How does an antibody hold a surface that is greasy in one place and crowded with charges of both signs in another? That is the problem posed by this site on a GYD domain-containing protein from a Chloroflexota bacterium. Oily side chains call for shape and bulk, while each charged one favors an opposite charge and resists a matching one. The binder is an antibody Fv, a heavy-chain and a light-chain variable domain. All structures and outcomes below are computed by a structure prediction model, from its view of the interface, and none has been confirmed by experiment.

Target sequence: MPVYVSLINLTDQGAKSIKDDPARVRAASRIAEREGCKMLAEWWTMGPYDAIMITEAPDDETINRFLLGAARQGNIRTVTLRAFTPDEIANILARLE

Starting antibody: VH: EVQLVESGGGLVQPGGSLRLSCAASGFKSNRLDSHWVRQAPGKGLEWVGLIKPFTLETIYDPKFQDRATISADNSKNTAYLQMNSLRAEDTAVYYCARDYKGNLAYWGQGTLVTVSS VL: DIQMTQSPSSLSASVGDRVTITCRASRDIEDFLNWYQQKPGKAPKVLIYYADELEEGVPSRFSGSGSGTDYTLTISSLQPEDFATYYCLQDLDDTYTFGQGTKVEIK

In silico complex, binder last:
Amino acid sequence: MPVYVSLINLTDQGAKSIKDDPARVRAASRIAEREGCKMLAEWWTMGPYDAIMITEAPDDETINRFLLGAARQGNIRTVTLRAFTPDEIANILARLE
Amino acid sequence: EVQLVESGGGLVQPGGSLRLSCAASGFKSNRLDSHWVRQAPGKGLEWVGLIKPFTLETIYDPKFQDRATISADNSKNTAYLQMNSLRAEDTAVYYCARDYKGNLAYWGQGTLVTVSS
Amino acid sequence: DIQMTQSPSSLSASVGDRVTITCRASRDIEDFLNWYQQKPGKAPKVLIYYADELEEGVPSRFSGSGSGTDYTLTISSLQPEDFATYYCLQDLDDTYTFGQGTKVEIK
Repeated sequence: MPVYVSLINLTDQGAKSIKDDPARVRAASRIAEREGCKMLAEWWTMGPYDAIMITEAPDDETINRFLLGAARQGNIRTVTLRAFTPDEIANILARLE
Repeated sequence: EVQLVESGGGLVQPGGSLRLSCAASGFKSNRLDSHWVRQAPGKGLEWVGLIKPFTLETIYDPKFQDRATISADNSKNTAYLQMNSLRAEDTAVYYCARDYKGNLAYWGQGTLVTVSS
Repeated sequence: DIQMTQSPSSLSASVGDRVTITCRASRDIEDFLNWYQQKPGKAPKVLIYYADELEEGVPSRFSGSGSGTDYTLTISSLQPEDFATYYCLQDLDDTYTFGQGTKVEIK
């Protein structure tokens, strides 16, 4: 299954209620799991982003539906990258040229 | 077809240790969390803990925190439970399970550990 | 640390009866409640997840309801294959907690 990396910033609303963020992440993880996604990791970060999330999902439509659902709550904005595992990148590189 | 198979059960002396294995096969994803659940004879289910195979993070019921170690070998798609300082009340069938879509959807057959002199 | 209290601990019923089993959590678990069935000598099998979502392949006579701290499993018309022990499981926080179980016996 595809793996995605989401770079997360809190909105002003999300930041004002930051103490609730661990509970929001737990609830979001369970909702994602109902859709067939698996939240593999979540870390809170310092720097240009406030958190990162690593998710395994069946396809782009499924992860996007989850991310839009999370975003409409008004607490976060995300930038999401499709990630390739070491095995996936090895297969891609084997066909290069 | 998906399958979980526990092994490593048997008779153990009080004060001894157990090391159980949970071998998985047929899964589309090798990133599902692995759980250990036990059941003493005639008693209810008791969650021991889990391991997240991606980060190797482990979470335990506080009751087992000091005596249990859950680990995984992702190259073998296998999770392990080690428990030390065994007592008679640790006699139980030990199940492994995998979390899928927010529930423990996949279970092994269980392996019996008997703690007796 | 979330406590789960399941009731009754056992009940006797006849085929065709409506059976109700309850679980109470020590705090709001936000519908993160699953129901499992276990027959003697077998591993548990999930029936209901997220309080009211029926697992694929589970008969429609099983249903879940409730919210907050109080949750219910209902079997609308008990069948011979439903004589088993039923467990709830909360999975809201970092630790998972089973209820103590409810044994459903033939009357």

Residues are numbered sequentially along each chain. On the target, helix residues R26, R30, E33 and R34 supply mixed charge. The strands add K38 and E56, along with the hydrophobic L40, A41, W43 and I54. In the starting antibody, the heavy chain covers the strands and reaches E33 and G36, while the light chain sits mostly over the arginines. Each design below alters the incumbent, the best design so far, and replaces it only if it is predicted to do better.

## Design 1: light-chain Y50K

The substitution Y50K, in CDR-L2, makes a poorer predicted binder, so the incumbent stays. Light-chain Y50 rests against the target's R34. The model cannot place the lysine with confidence, so its new contacts are unknown. A likely reason for the drop is charge: lysine gives up an aromatic ring and brings a positive charge toward an arginine.

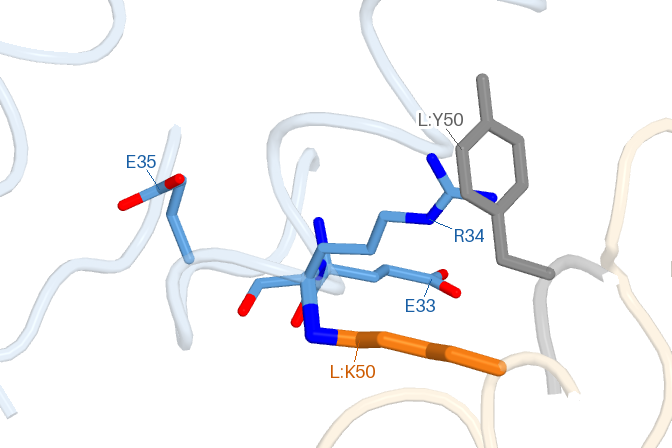
Light-chain Y50K near target residues E33, R34 and E35, with the old side chain in gray, the new one in orange and the target in blue. Throughout, dashed lines are the polar contacts of just the one model drawn; the text counts only contacts that most of the models share.

## Design 2: heavy-chain R31H + heavy-chain F54L + light-chain D94Q

With these three substitutions together, computed binding goes down, and none is kept. In the incumbent, heavy-chain R31 (CDR-H1) lies along L40 and E56 of the target and forms a salt bridge with E56. Heavy-chain F54 (CDR-H2) covers L40, A41 and I54, and light-chain D94 (CDR-L3) only grazes R26. None of the three new side chains has a reliable position. Leucine is smaller than phenylalanine and may cover the oily patch less well, but the drop cannot be assigned to any one change.

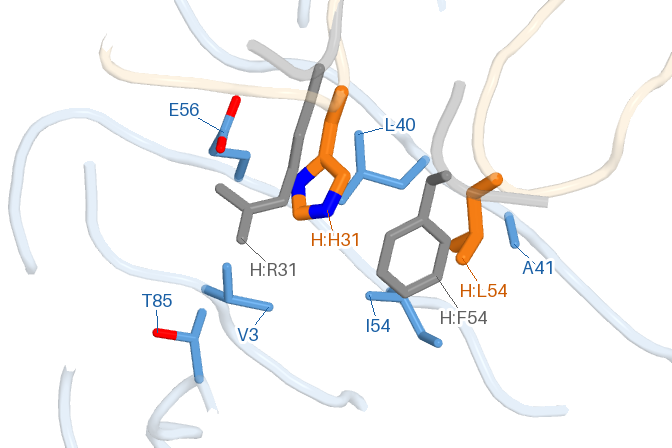
Heavy-chain R31H and F54L beside target residues L40, A41, I54 and E56.

## Design 3: heavy-chain F54Y + heavy-chain G102S + light-chain D93E

This trio is also expected to reduce affinity, and the incumbent holds. Heavy-chain F54 again starts out against L40, A41 and I54. Heavy-chain G102 (CDR-H3) has slight contact with the target's E33, and light-chain D93 (CDR-L3) has slight contact with R26. The replacements are all placed without confidence. Tyrosine keeps the ring but adds a polar hydroxyl, which may suit a hydrophobic patch less well; the other two substitutions could equally be to blame.

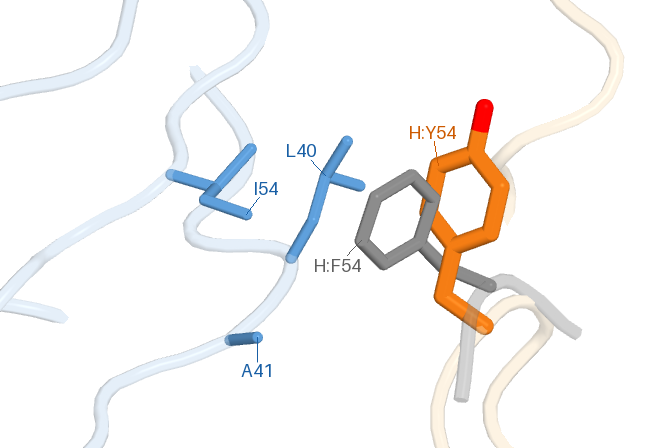
Heavy-chain F54Y at the target's L40, A41 and I54.

## Design 4: heavy-chain R31S

On its own, R31S leaves computed binding about level, and the incumbent keeps its arginine. That arginine, in CDR-H1, contacts L40 and E56 and pairs its charge with E56. Serine is too short to cover as much, yet it forms a hydrogen bond to E56. That polar contact may make up for much of what is lost, which would mean the salt bridge is not essential here.

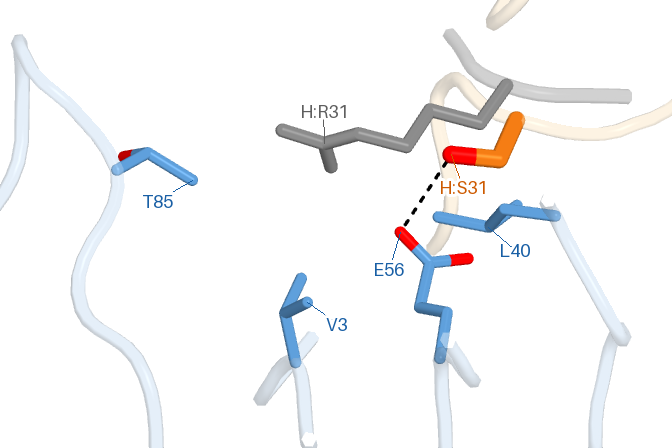
Heavy-chain R31S near target residues L40 and E56.

## Design 5: heavy-chain R31Y

At the same position, R31Y is a better predicted binder and becomes the incumbent. The tyrosine gives up the salt bridge with E56 but still lies against both L40 and E56. Elsewhere, heavy-chain K28 now touches the target's M1, the backbone of heavy-chain N30 hydrogen-bonds to E56, and light-chain Y50 reaches R30 as well as R34. An aromatic ring probably suits the hydrophobic L40 better than a charged chain does, and it can still border E56.

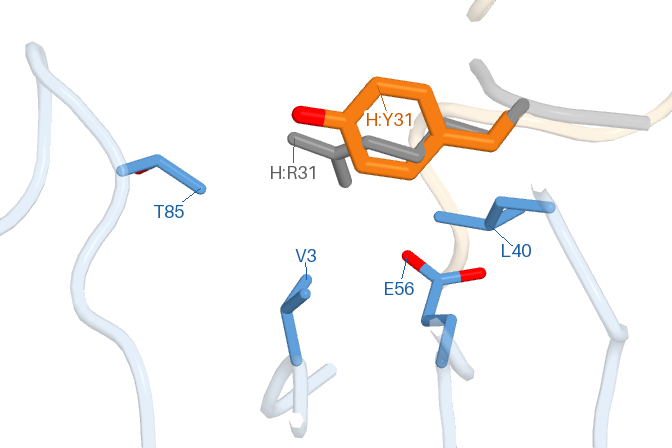
Heavy-chain R31Y near target residues L40 and E56.

## Design 6: heavy-chain F54L + light-chain Y50H + light-chain D93N

Computed binding falls a long way with this combination, and all three substitutions are dropped. Before the change, heavy-chain F54 covers L40, A41 and I54, light-chain Y50 lies on R30 and R34, and light-chain D93 forms a salt bridge with R26. Afterward, the model is unsure where any of the new side chains sit. Asparagine has no charge with which to keep the R26 salt bridge, a plausible part of the loss, though the three effects cannot be separated.

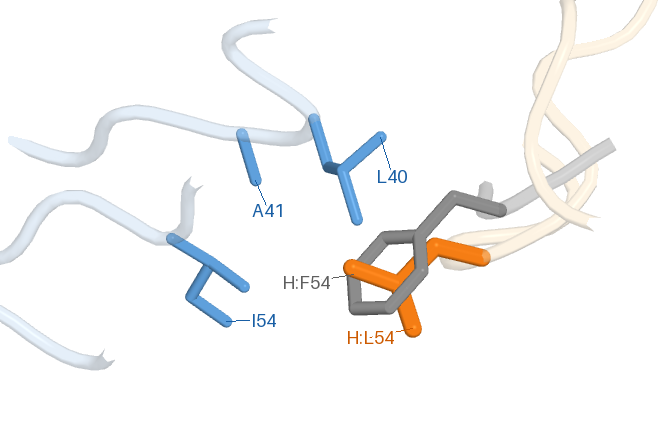
Heavy-chain F54L at the target's L40, A41 and I54.

## Design 7: heavy-chain S29D

S29D, in CDR-H1, is expected to reduce affinity, so serine remains. Heavy-chain S29 has a hydrogen bond to the target's E56. Aspartate at this position rests on M1 instead and places its negative charge close to that of E56, while heavy-chain K28 loses its contact with M1. Repulsion between the two acids is the likeliest explanation.

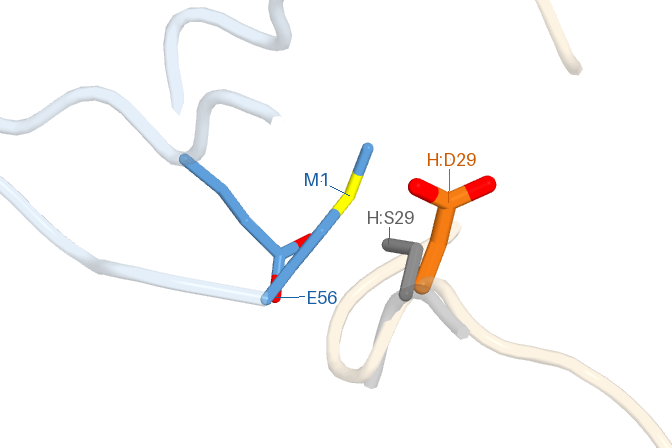
Heavy-chain S29D beside target residues M1 and E56.

## Design 8: heavy-chain T55R + light-chain L92D

Together, T55R in CDR-H2 and L92D in CDR-L3 give a better predicted binder, and both carry forward. In the incumbent, heavy-chain T55 has only slight contact with L40, and light-chain L92 has no lasting contact with the target. The new arginine lies against W43, and the new aspartate forms a salt bridge with R30. There are costs: heavy-chain K52 comes near the like-charged K38, heavy-chain K101 loses contact with E33, and light-chain Y50 with R30. The new contacts presumably outweigh these, but the pair does not show how much each substitution contributes.

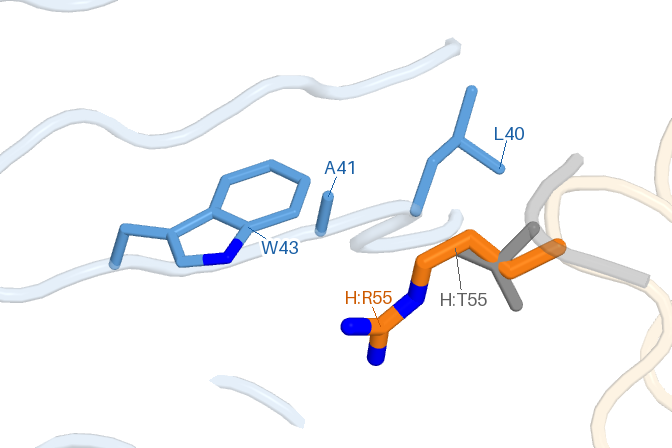
Heavy-chain T55R near target residues L40, A41 and W43.

## Design 9: heavy-chain D33Y

D33Y, in CDR-H1, makes a far poorer predicted binder, and the aspartate stays. Heavy-chain D33 forms a salt bridge with the target's K38. The tyrosine has no dependable position in the model. It is larger and carries no negative charge to pair with the lysine, and the loss of that pairing probably accounts for much of the fall.

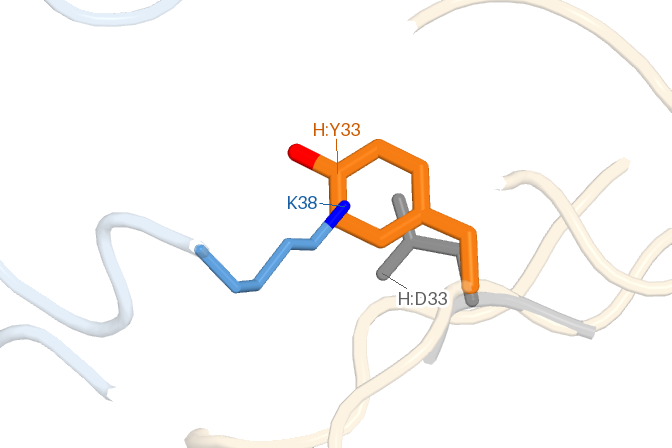
Heavy-chain D33Y, laid onto the earlier design's pose, beside the target's K38.

## Design 10: heavy-chain R55V + heavy-chain G102S

This pair leaves computed binding essentially unchanged, and the incumbent keeps R55 and G102. Valine at heavy-chain position 55 trades the arginine's contact with W43 for light touches on L40, A41 and W43. Serine at position 102 brushes R30, E33 and R34, where glycine grazes only E33. Heavy-chain Y31 also loses its contact with E56. These contacts do not make clear why the result is so even; one substitution could be offsetting the other.

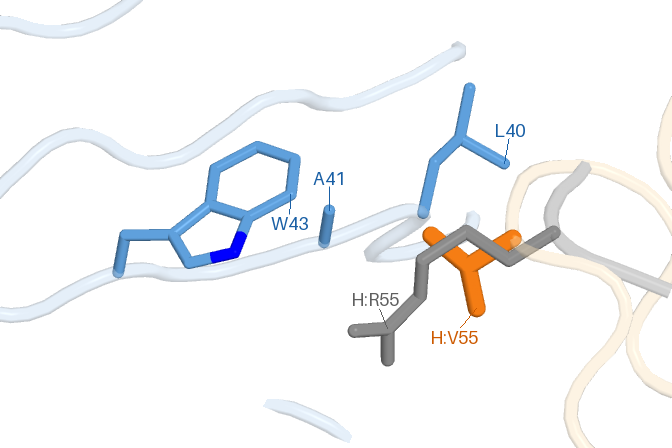
Heavy-chain R55V near target residues L40, A41 and W43.

## Design 11: heavy-chain D99R

Computed binding goes up with D99R, in CDR-H3, and the arginine joins the incumbent. Heavy-chain D99 has a mixed position: it forms a salt bridge with the target's K38 but also sits near the like-charged E33. Arginine lies against E33 and forms a salt bridge with it. Turning a repulsion into an attraction plausibly outweighs the lost link to K38, which heavy-chain D33 can still pair with.

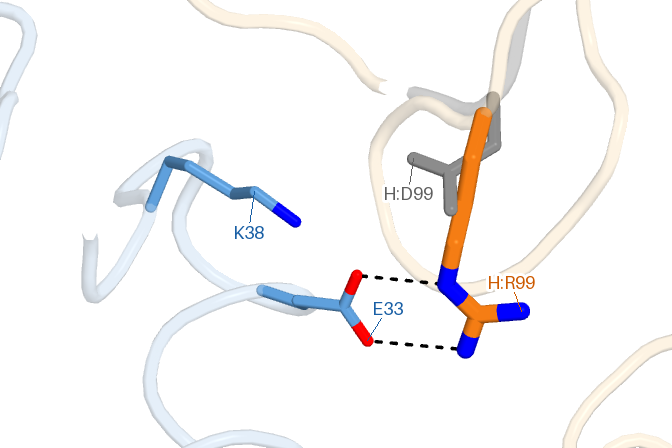
Heavy-chain D99R beside target residues E33 and K38.

## Design 12: heavy-chain K101R

Swapping lysine for arginine at position 101, in CDR-H3, brings no real change in computed binding, so the incumbent's lysine stays. Heavy-chain K101 rests on the target's G36. The arginine side chain instead hydrogen-bonds to the backbone of R34. The two residues are both long and positively charged, which may be why one contact can stand in for the other.

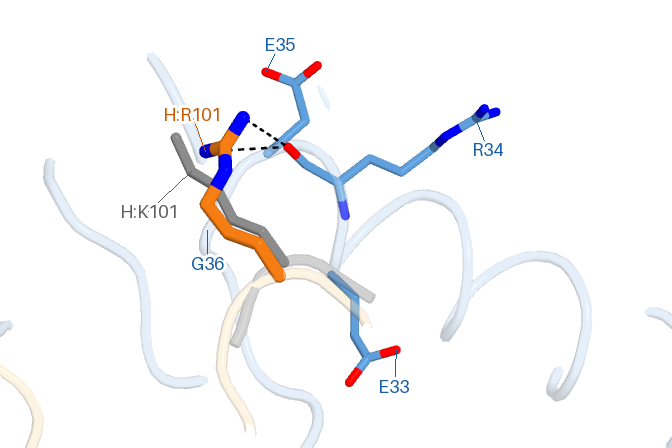
Heavy-chain K101R near target residues E33, R34 and G36.

## Design 13: light-chain F32Y + light-chain D94E + light-chain T95P

These three substitutions are together expected to enhance affinity, and all of them carry forward. Light-chain Y32 (CDR-L1) lies against R30 just as F32 does, while positions 94 and 95 (CDR-L3) have no lasting target contact before or after. Elsewhere, the backbone of light-chain D92 gains hydrogen bonds to R26 and R30, and heavy-chain K52 is no longer close to K38. Heavy-chain K28 loses M1, and heavy-chain Y100 loses G36. The new backbone bonds may explain the gain, but which substitution brings them about is unknown.

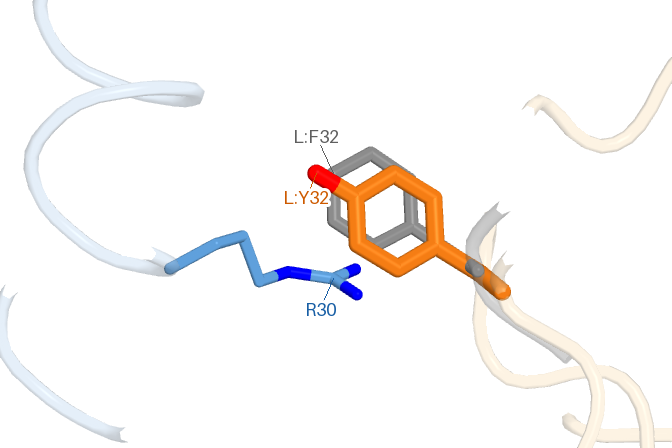
Light-chain F32Y beside the target's R30.

## Design 14: heavy-chain K101Q

K101Q is a poorer predicted binder, and lysine keeps its place. The incumbent's K101 rests on G36, whereas glutamine makes only faint contact with E33, R34 and G36. Glutamine is shorter and uncharged. Since arginine holds its own at this position, a long, positive side chain seems to be what matters.

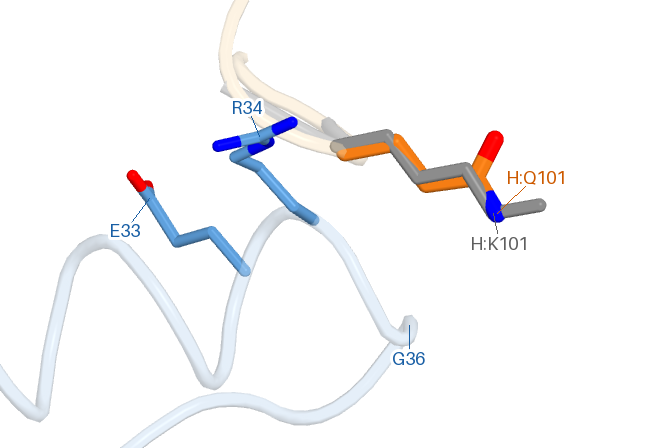
Heavy-chain K101Q near target residues E33, R34 and G36.

## Design 15: heavy-chain D33W

With D33W, computed binding drops sharply, and the incumbent stands. The salt bridge from heavy-chain D33 to K38 is again what is at stake, and the model finds no trustworthy placement for the tryptophan. Like tyrosine, it is bulky and has no negative charge to offer K38, so the same explanation probably applies.

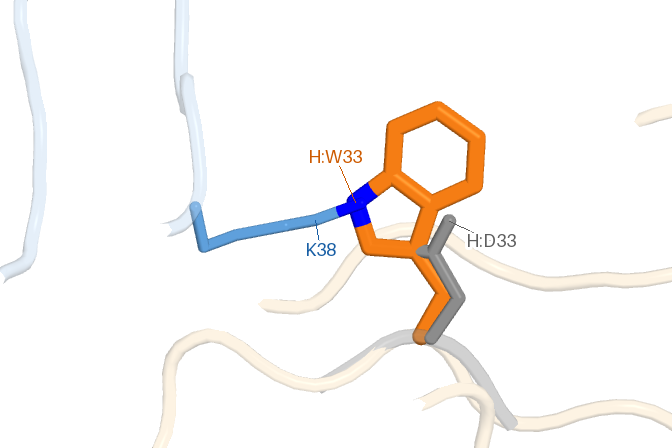
Heavy-chain D33W, laid onto the earlier design's pose, beside the target's K38.

## The final design

The last incumbent is the overall best, and it is a far better predicted binder than the starting antibody. It carries heavy-chain R31Y + T55R + D99R and light-chain F32Y + L92D + D94E + T95P.

Final antibody: VH: EVQLVESGGGLVQPGGSLRLSCAASGFKSNYLDSHWVRQAPGKGLEWVGLIKPFRLETIYDPKFQDRATISADNSKNTAYLQMNSLRAEDTAVYYCARRYKGNLAYWGQGTLVTVSS VL: DIQMTQSPSSLSASVGDRVTITCRASRDIEDYLNWYQQKPGKAPKVLIYYADELEEGVPSRFSGSGSGTDYTLTISSLQPEDFATYYCLQDDDEPYTFGQGTKVEIK

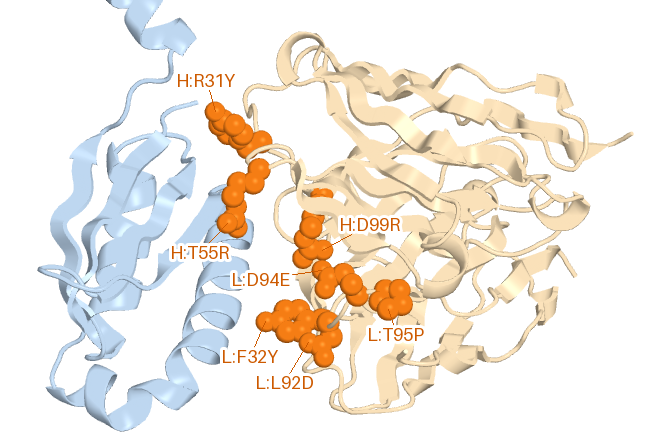
The whole final complex, with the target in pale blue, the antibody in pale orange and the side chains that differ from the start as orange spheres.

## What this target wants from a binder

The predictions favor matching each part of the surface with its own chemistry. The clearest requirement is a negative charge at heavy-chain position 33, facing the target's K38: both large aromatic replacements are heavily penalized. Near E33, arginine at heavy-chain position 99 is preferred to aspartate, even though the final model also places it close to the like-charged R30. Position 101 favors a long, positive side chain, either lysine or arginine, over glutamine.

Over the strands, tyrosine at heavy-chain position 31 does best against L40 and E56, ahead of arginine and serine. Phenylalanine at position 54 covers L40, A41 and I54, and every design that replaces it does worse, though always alongside other substitutions. Serine at position 29 suits E56, where an added acid does not. Arginine at position 55 reaches W43, but the case for it is weaker, since valine paired with G102S comes out about even.

Facing the target's arginines, the light chain does well with aromatic rings at positions 32 and 50. Lysine at position 50 is unfavorable, and histidine appears only in a losing combination. Aspartates at positions 91 and 92 also contact this region; position 91 is never varied, and L92D is tested only together with T55R. Position 93 is best left as aspartate, though its replacements, too, are tested only in combinations.

What the predictions advise against is placing like charges together, as with an acid beside E56 or a lysine beside R34, and giving up the acid that pairs with K38.